# A helical minibinder on a methionine-rich surface

The starting design was a 90-residue helical minibinder that laid its first two helices against a DUF2267 domain-containing protein from Hyphomicrobiales. All structures were computed, and the effect of each substitution was judged from the predicted interface, not measured.

Target sequence: MEDLIAKIVADTGVSPDVARKSVIIILKFVRQEAPADKVDDLLDALPGAREALEADGPGGPDGLMAAFNALTSAGLGMMQVQSVVESFGRHAREKAKPGTVEAIVASVPGLGQFV

Starting binder sequence: HLTDAERQELEGRLARRDIVNFVNLVIEIAEHYGKADLEEVKAFLDNHVQRWKDEIADQDWSEEIKQKARDVLAKITARLNRVIAEIAAQ

Predicted complex (target, then binder):
């Protein structure tokens, strides 16, 4: 998880705090929308992610509009949302089992244009 | 090593891509939720289109590059308004 946050900061220039909030929002959204086995495969590739989600508490954005609103409320500008999600996707493809990101993207209408 | 002009051109092209992707996302949301939630989708659109306009205005870009981004925003939003009208008529 910390490697992902560092990558997002390097790729996009957002603050580490904004990057961390964004990662948690994206993980909570994916957990709610994607098949549980693919979510597990993603979380296995991100050491510390499960612990961070548990510490942040239950709940999360319900649907793409809520996820987008949560990301912008966390501090992302309109021009940063796509680059942060792309950076996340690149890291996840590199670390997770082959096909994990593709399966998650297939589960969420409209997400594919961002990854 | 990019010049300032090359950087602005690249940033402008990426912003125009991001605008198209945002509006396409809202189209898919509108089609997925349908007529019942159309007012919520329209409010989401209107709010974020205004944020796009504000952020474009705030960029360190030439007026030509800003106007290209505004033109893309207007064109793709007009397409979305047509989709919204079709859903409302169902």
């Amino acid at each position: 998880m910390e490697d992902l946050i560092a990558k997002i900061v390097a790729d996009t220039g957002v603050s580490p705090d904004v990057a961390r909030k964004s990662v948690i929002i994206i993980l909570k959204f994916v957990r709610q929308e994607a098949p549980a086995d693919k979510v597990d495969d993603l979380l296995d590739a991100l050491p510390g992610a499960r612990e961070a989600l548990e510490a942040d508490g239950p709940g999360g954005p319900d649907g793409l509009m809520a996820a987008f609103n949560a990301l912008t409320s966390a501090g992302l500008g309109m021009m940063q949302v796509q680059s942060v999600v792309e950076s996340f996707g690149r890291h996840a493809r590199e670390k997770a089992k082959p096909g994990t990101v593709e399966a998650i993207v297939a589960s969420v209408p409209g997400l594919g244009q961002f990854v | 090593h990019l010049t300032d002009a090359e950087r602005q051109e690249l940033e402008g092209r990426l912003a125009r891509r991001d605008i198209v992707n945002f509006v396409n996302l809202v189209i898919e949301i509108a089609e997925h939720y349908g007529k019942a939630d159309l007012e919520e989708v329209k409010a989401f659109l209107d709010n974020h289109v205004q944020r796009w306009k504000d952020e474009i205005a705030d960029q360190d870009w030439s007026e030509e590059i800003k106007q290209k981004a505004r033109d893309v925003l207007a064109k793709i939003t007009a397409r979305l308004n047509r989709v919204i009208a079709e859903i409302a008529a169902q």

Binder helix 1 set Phe22, Leu25 and Ile29 against a hydrophobic surface that included target Leu64, Met65, Phe68 and Phe114, while its Arg17 formed a salt bridge with target Glu86. Helix 2 ran from target Met65, past Asn69 and Thr72, to Met78 and Met79. Each mutant was made from the best design so far, the incumbent, and compared with it.

## The glutamates of helix 2

Glu55Tyr made the modelled interaction much weaker. Binder Glu55 had rested against target Gly77 and Met78 and hydrogen-bonded to the Met78 backbone. Tyrosine gave this up for contact with target Met79, and other contacts fell away, including that of binder Phe22 with target Met78. An aromatic ring was apparently a poor replacement for a carboxylate, which readily accepts hydrogen bonds from backbone amides.

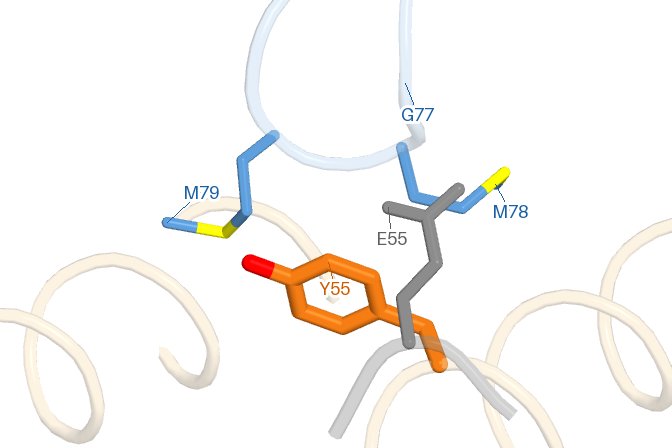
Glu55Tyr beside target Gly77, Met78 and Met79, with the old side chain gray, the new one orange and the target's residues blue. Here and below, any dashes link polar atoms that lie close in one sampled model; the text counts only contacts that most of the models share.

Glu40Arg left the modelled interaction essentially unchanged, and the starting design remained the incumbent. Either side chain lay against target Met65, so the sign of the charge seemed to matter little here.

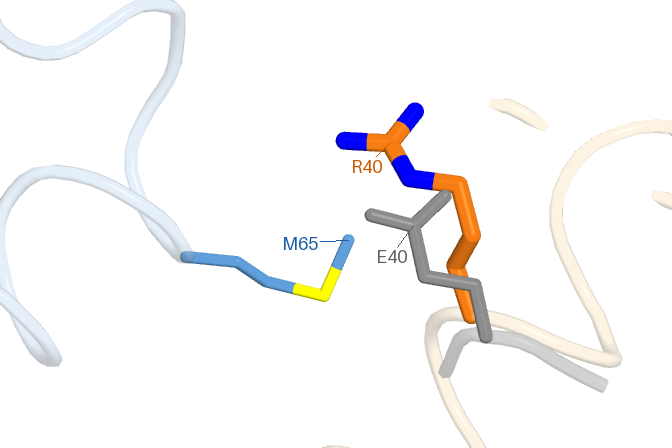
Glu40Arg beside target Met65.

With Glu55Val, the modelled interaction became far weaker. The binder could no longer be placed reliably, leaving no new contacts to interpret. Valine is short and its side chain cannot hydrogen-bond, so losing the glutamate's link to the target Met78 backbone was again a plausible cause.

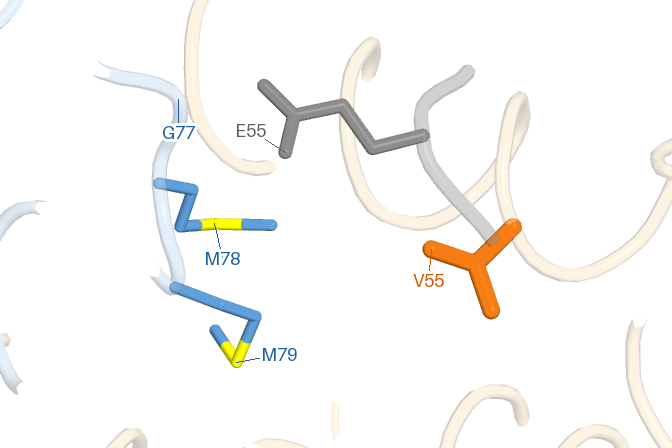
Glu55Val with target Gly77, Met78 and Met79.

## The central face of helices 1 and 2

Asn21Ser greatly weakened the modelled interaction. In helix 1, binder Asn21 had hydrogen-bonded to target Gln82 and shared a backbone hydrogen bond with target Gln113. Serine may have been too short to bridge these partners, although the mutant's position on the target was too uncertain to tell.

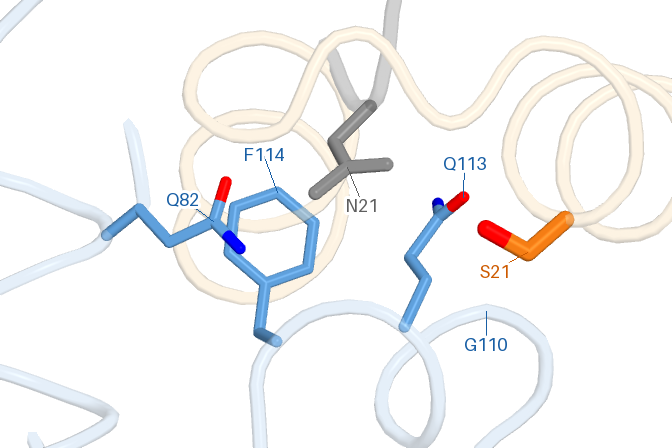
Asn21Ser, laid onto the earlier design's pose, with target Gln82, Gly110, Gln113 and Phe114.

Phe44Gly also gave a much weaker modelled interaction. The binder's ring had projected from helix 2 onto target Met65, Phe68 and Asn69, and without it no dependable arrangement emerged. Glycine removes the side chain and tends to loosen helices, and either effect could have contributed.

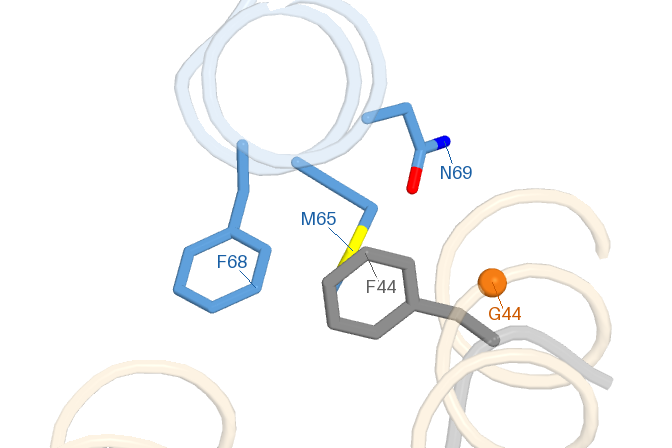
Phe44Gly opposite target Met65, Phe68 and Asn69.

Leu25Met strengthened the modelled interaction, and this mutant became the incumbent. The helix 1 leucine had touched target Leu64, Gly110 and Phe114; methionine kept those partners and also reached Phe68 and Gln113. Nearby, binder Asn24 came against target Gln113, while binder Asn21 lost its packing against target Gln82. The longer, unbranched side chain probably followed this largely hydrophobic surface more closely.

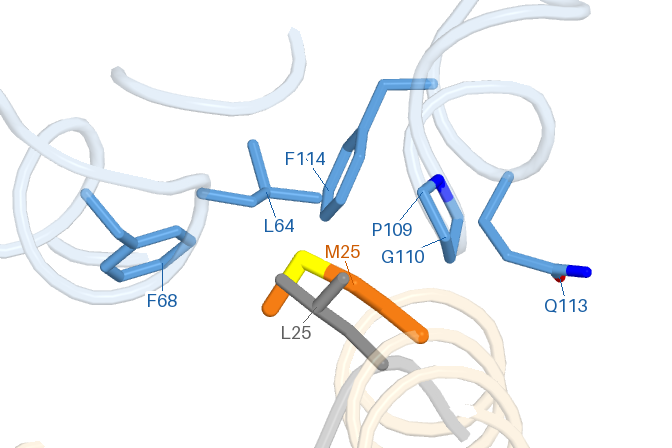
Leu25Met among target Leu64, Phe68, Pro109, Gly110, Gln113 and Phe114.

## Along helix 2

Under Arg51Pro, the modelled interaction grew far weaker. Binder Arg51 had lain against target Thr72 and Met78, whereas the mutant had no trustworthy placement. Proline lacks the amide hydrogen that sustains a helix, and it probably distorted helix 2 amid its contact residues.

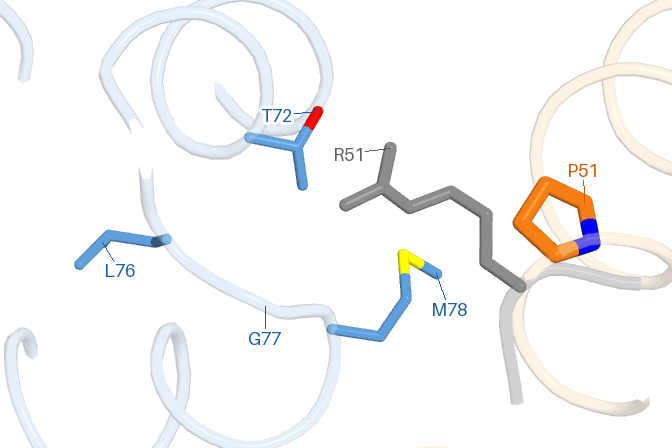
Arg51Pro near target Thr72, Leu76, Gly77 and Met78.

Arg51Asn made the modelled interaction stronger and was carried forward with Met25. Asparagine kept contact with target Met78 but left Thr72. Target Met79 parted from binder Ala15 and met binder Glu55, which now hydrogen-bonded to its backbone as well. A smaller neighbour may have let the glutamate settle more closely. Arginine itself was evidently dispensable, which supported a backbone explanation for the proline result.

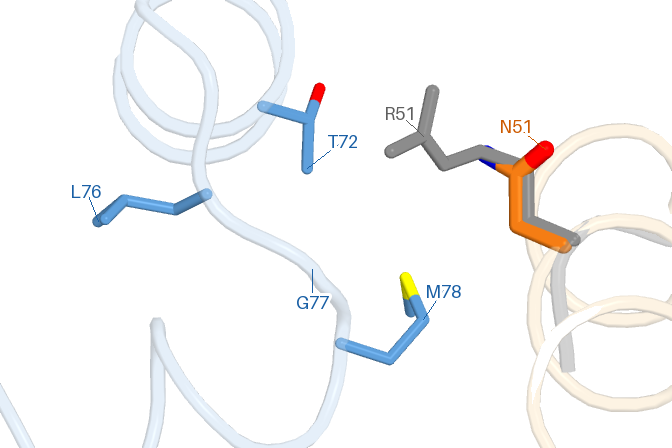
Arg51Asn near target Thr72, Leu76, Gly77 and Met78.

Asp37Lys brought a stronger modelled interaction and joined the incumbent. The aspartate had made no lasting contact with the target, and the lysine only grazed target Met65. So faint a contact did not explain the gain.

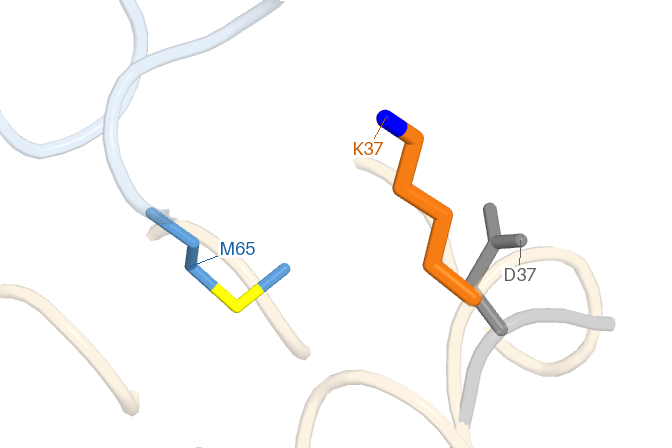
Asp37Lys with target Met65.

After Phe44Val, the modelled interaction was much weaker. Valine still touched target Met65 but fell short of Phe68 and Asn69. Among other losses, binder Met25 also separated from target Phe68. Together with the glycine mutant, this suggested that the site needed the reach and broad face of a ring, and that hydrophobicity alone was insufficient.

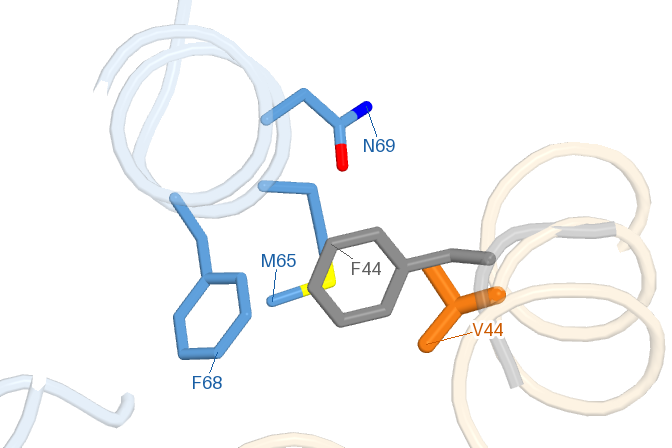
Phe44Val opposite target Met65, Phe68 and Asn69.

Glu55Asn weakened the modelled interaction. Asparagine preserved the packing and backbone hydrogen bond at target Met78, but lost contact with Gly77 and Met79, including the bond to the Met79 backbone. A shorter, neutral acceptor seemed able to do part of the glutamate's job, consistent with a milder setback than tyrosine or valine had caused in the starting design.

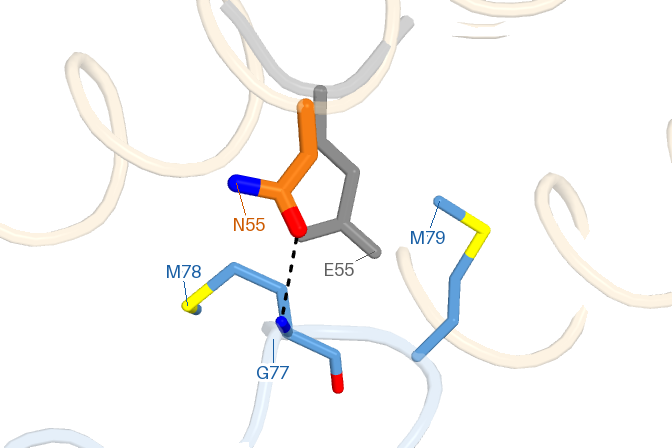
Glu55Asn with target Gly77, Met78 and Met79.

## Helix 1 and the target's C-terminal region

Asn21Asp+Ile29Arg left the modelled interaction far weaker. In the incumbent, binder Asn21 had hydrogen-bonded to target Gln82 and the Gln113 backbone, and binder Ile29 had covered target Leu64 and Met65. The mutant could not be positioned with confidence. Aspartate removed a side-chain hydrogen-bond donor and arginine brought charge to a hydrophobic patch; either might have been costly, but their effects could not be separated.

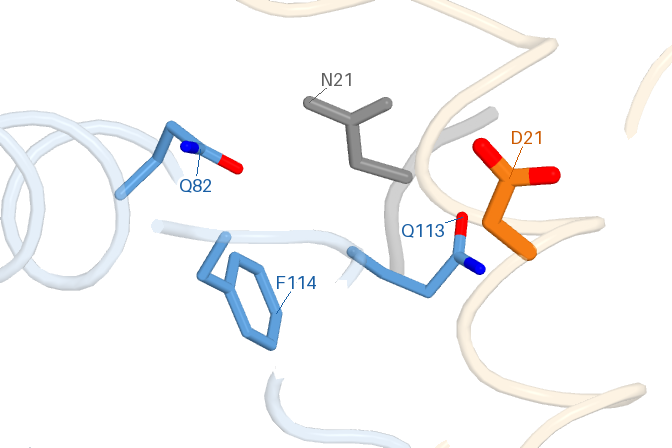
Asn21Asp, laid onto the earlier design's pose, with target Gln82, Gln113 and Phe114.

Met25Ile produced a weaker modelled interaction, so methionine stayed. Isoleucine retained target Gln113 and Phe114 but lost Leu64, Phe68 and Gly110. Hydrogen bonds from binder Asn21 to target Gln82 and Gln113, and from binder Glu28 to target Gln113, also disappeared. Methionine had now outperformed both leucine and isoleucine, suggesting that reach and flexibility suited this site better than branched bulk.

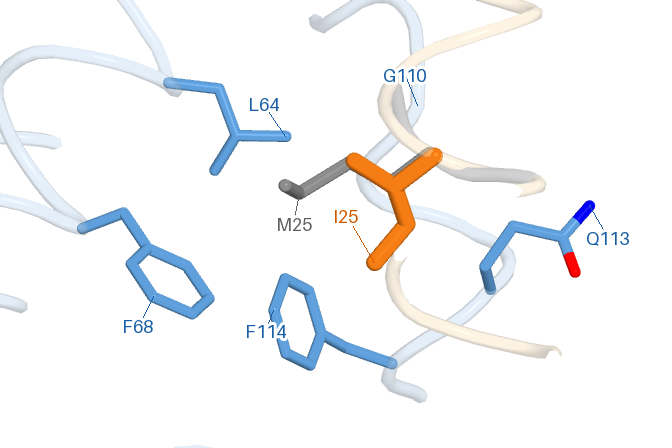
Met25Ile among target Leu64, Phe68, Gly110, Gln113 and Phe114.

## Behind the contact face

With Leu45Arg+Ile76Glu, the modelled interaction became stronger, and both substitutions entered the incumbent. Neither binder position, 45 in helix 2 or 76 in helix 3, touched the target consistently before or after. The contacts therefore offered no explanation, and neither substitution could be credited alone.

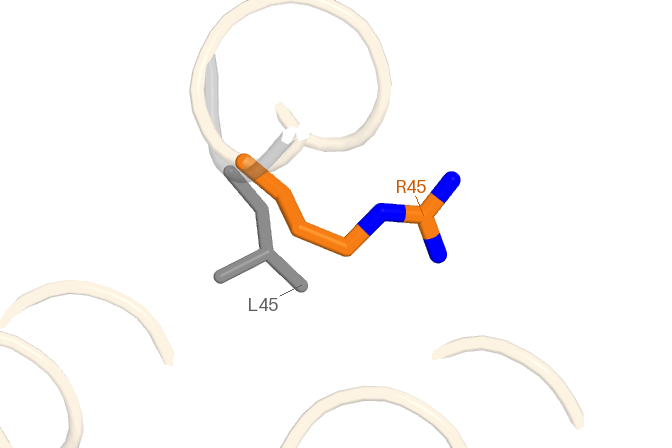
Leu45Arg, with no target residue close enough to be drawn.

## Around target Met79

Trp52Ile made the modelled interaction weaker. The tryptophan in binder helix 2 had spanned target Met78 and Met79, while isoleucine reached only Met78. Binder His48 and Asn51 also lost contact with that methionine, and binder Glu55 lost its bond to the target Met79 backbone. New contacts, from binder Asp18 to target Met79 and binder Tyr33 to target Pro109, did not compensate. The broad indole probably helped seat this whole stretch of helix.

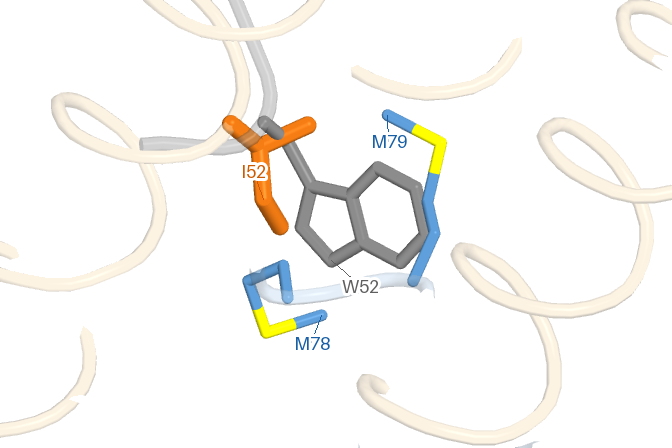
Trp52Ile beside target Met78 and Met79.

Asp18Asn made no appreciable difference to the modelled interaction and was not retained. This helix 1 position kept its contact with target Gln82 and added Met79. Binder Ala15 also met target Met79, but binder Glu55 and Gln59 ceased to rest against it, so gains and losses may have cancelled.

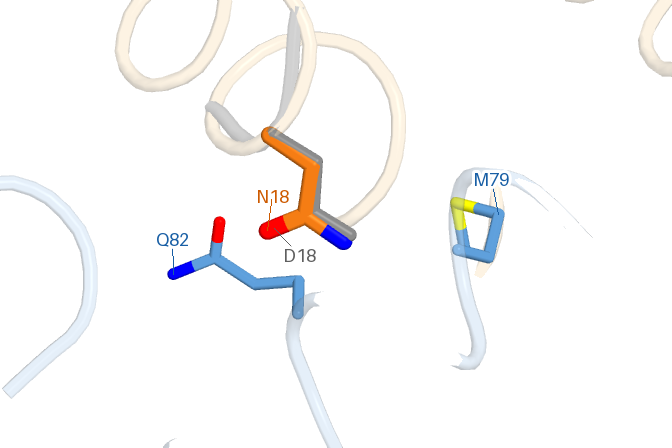
Asp18Asn beside target Met79 and Gln82.

## The interface as a whole

The best design carried Leu25Met+Asp37Lys+Leu45Arg+Arg51Asn+Ile76Glu. Its modelled interaction was far stronger than that of the starting design, and its interface was predicted with confidence.

Final binder sequence: HLTDAERQELEGRLARRDIVNFVNMVIEIAEHYGKAKLEEVKAFRDNHVQNWKDEIADQDWSEEIKQKARDVLAKETARLNRVIAEIAAQ

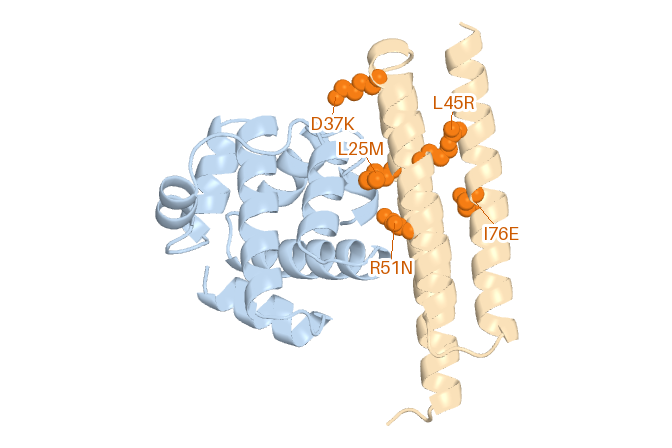
The whole final complex, with the target pale blue, the binder pale orange and the side chains that differ from the start as orange spheres.

The predictions favored hydrophobic side chains long or broad enough to span neighbouring target residues: flexible Met25 between target Leu64, Phe68 and Phe114, aromatic Phe44 across target Met65 and Phe68, and Trp52 over target Met78 and Met79. They also favored a long hydrogen-bond acceptor, binder Glu55, at the backbone of target Met78 and Met79, with a compact asparagine nearby at binder position 51. Binder Asn21 was best left alone, although it was not among the final design's steady contacts. Binder Arg17, Phe22, Glu28, Ile29 and His48 also lined the interface but were never varied singly.

Binder positions 18 and 40 tolerated the changes of charge tried, while Lys37 and the Arg45 and Glu76 pair were favored for reasons the contacts did not reveal. The changes to avoid in the binder, by these predictions, were smaller side chains at 44 and 52, branching at 25, proline at 51, serine at 21, the combination of Asp21 and Arg29, and replacements at 55 that gave up hydrogen bonding to the target's backbone.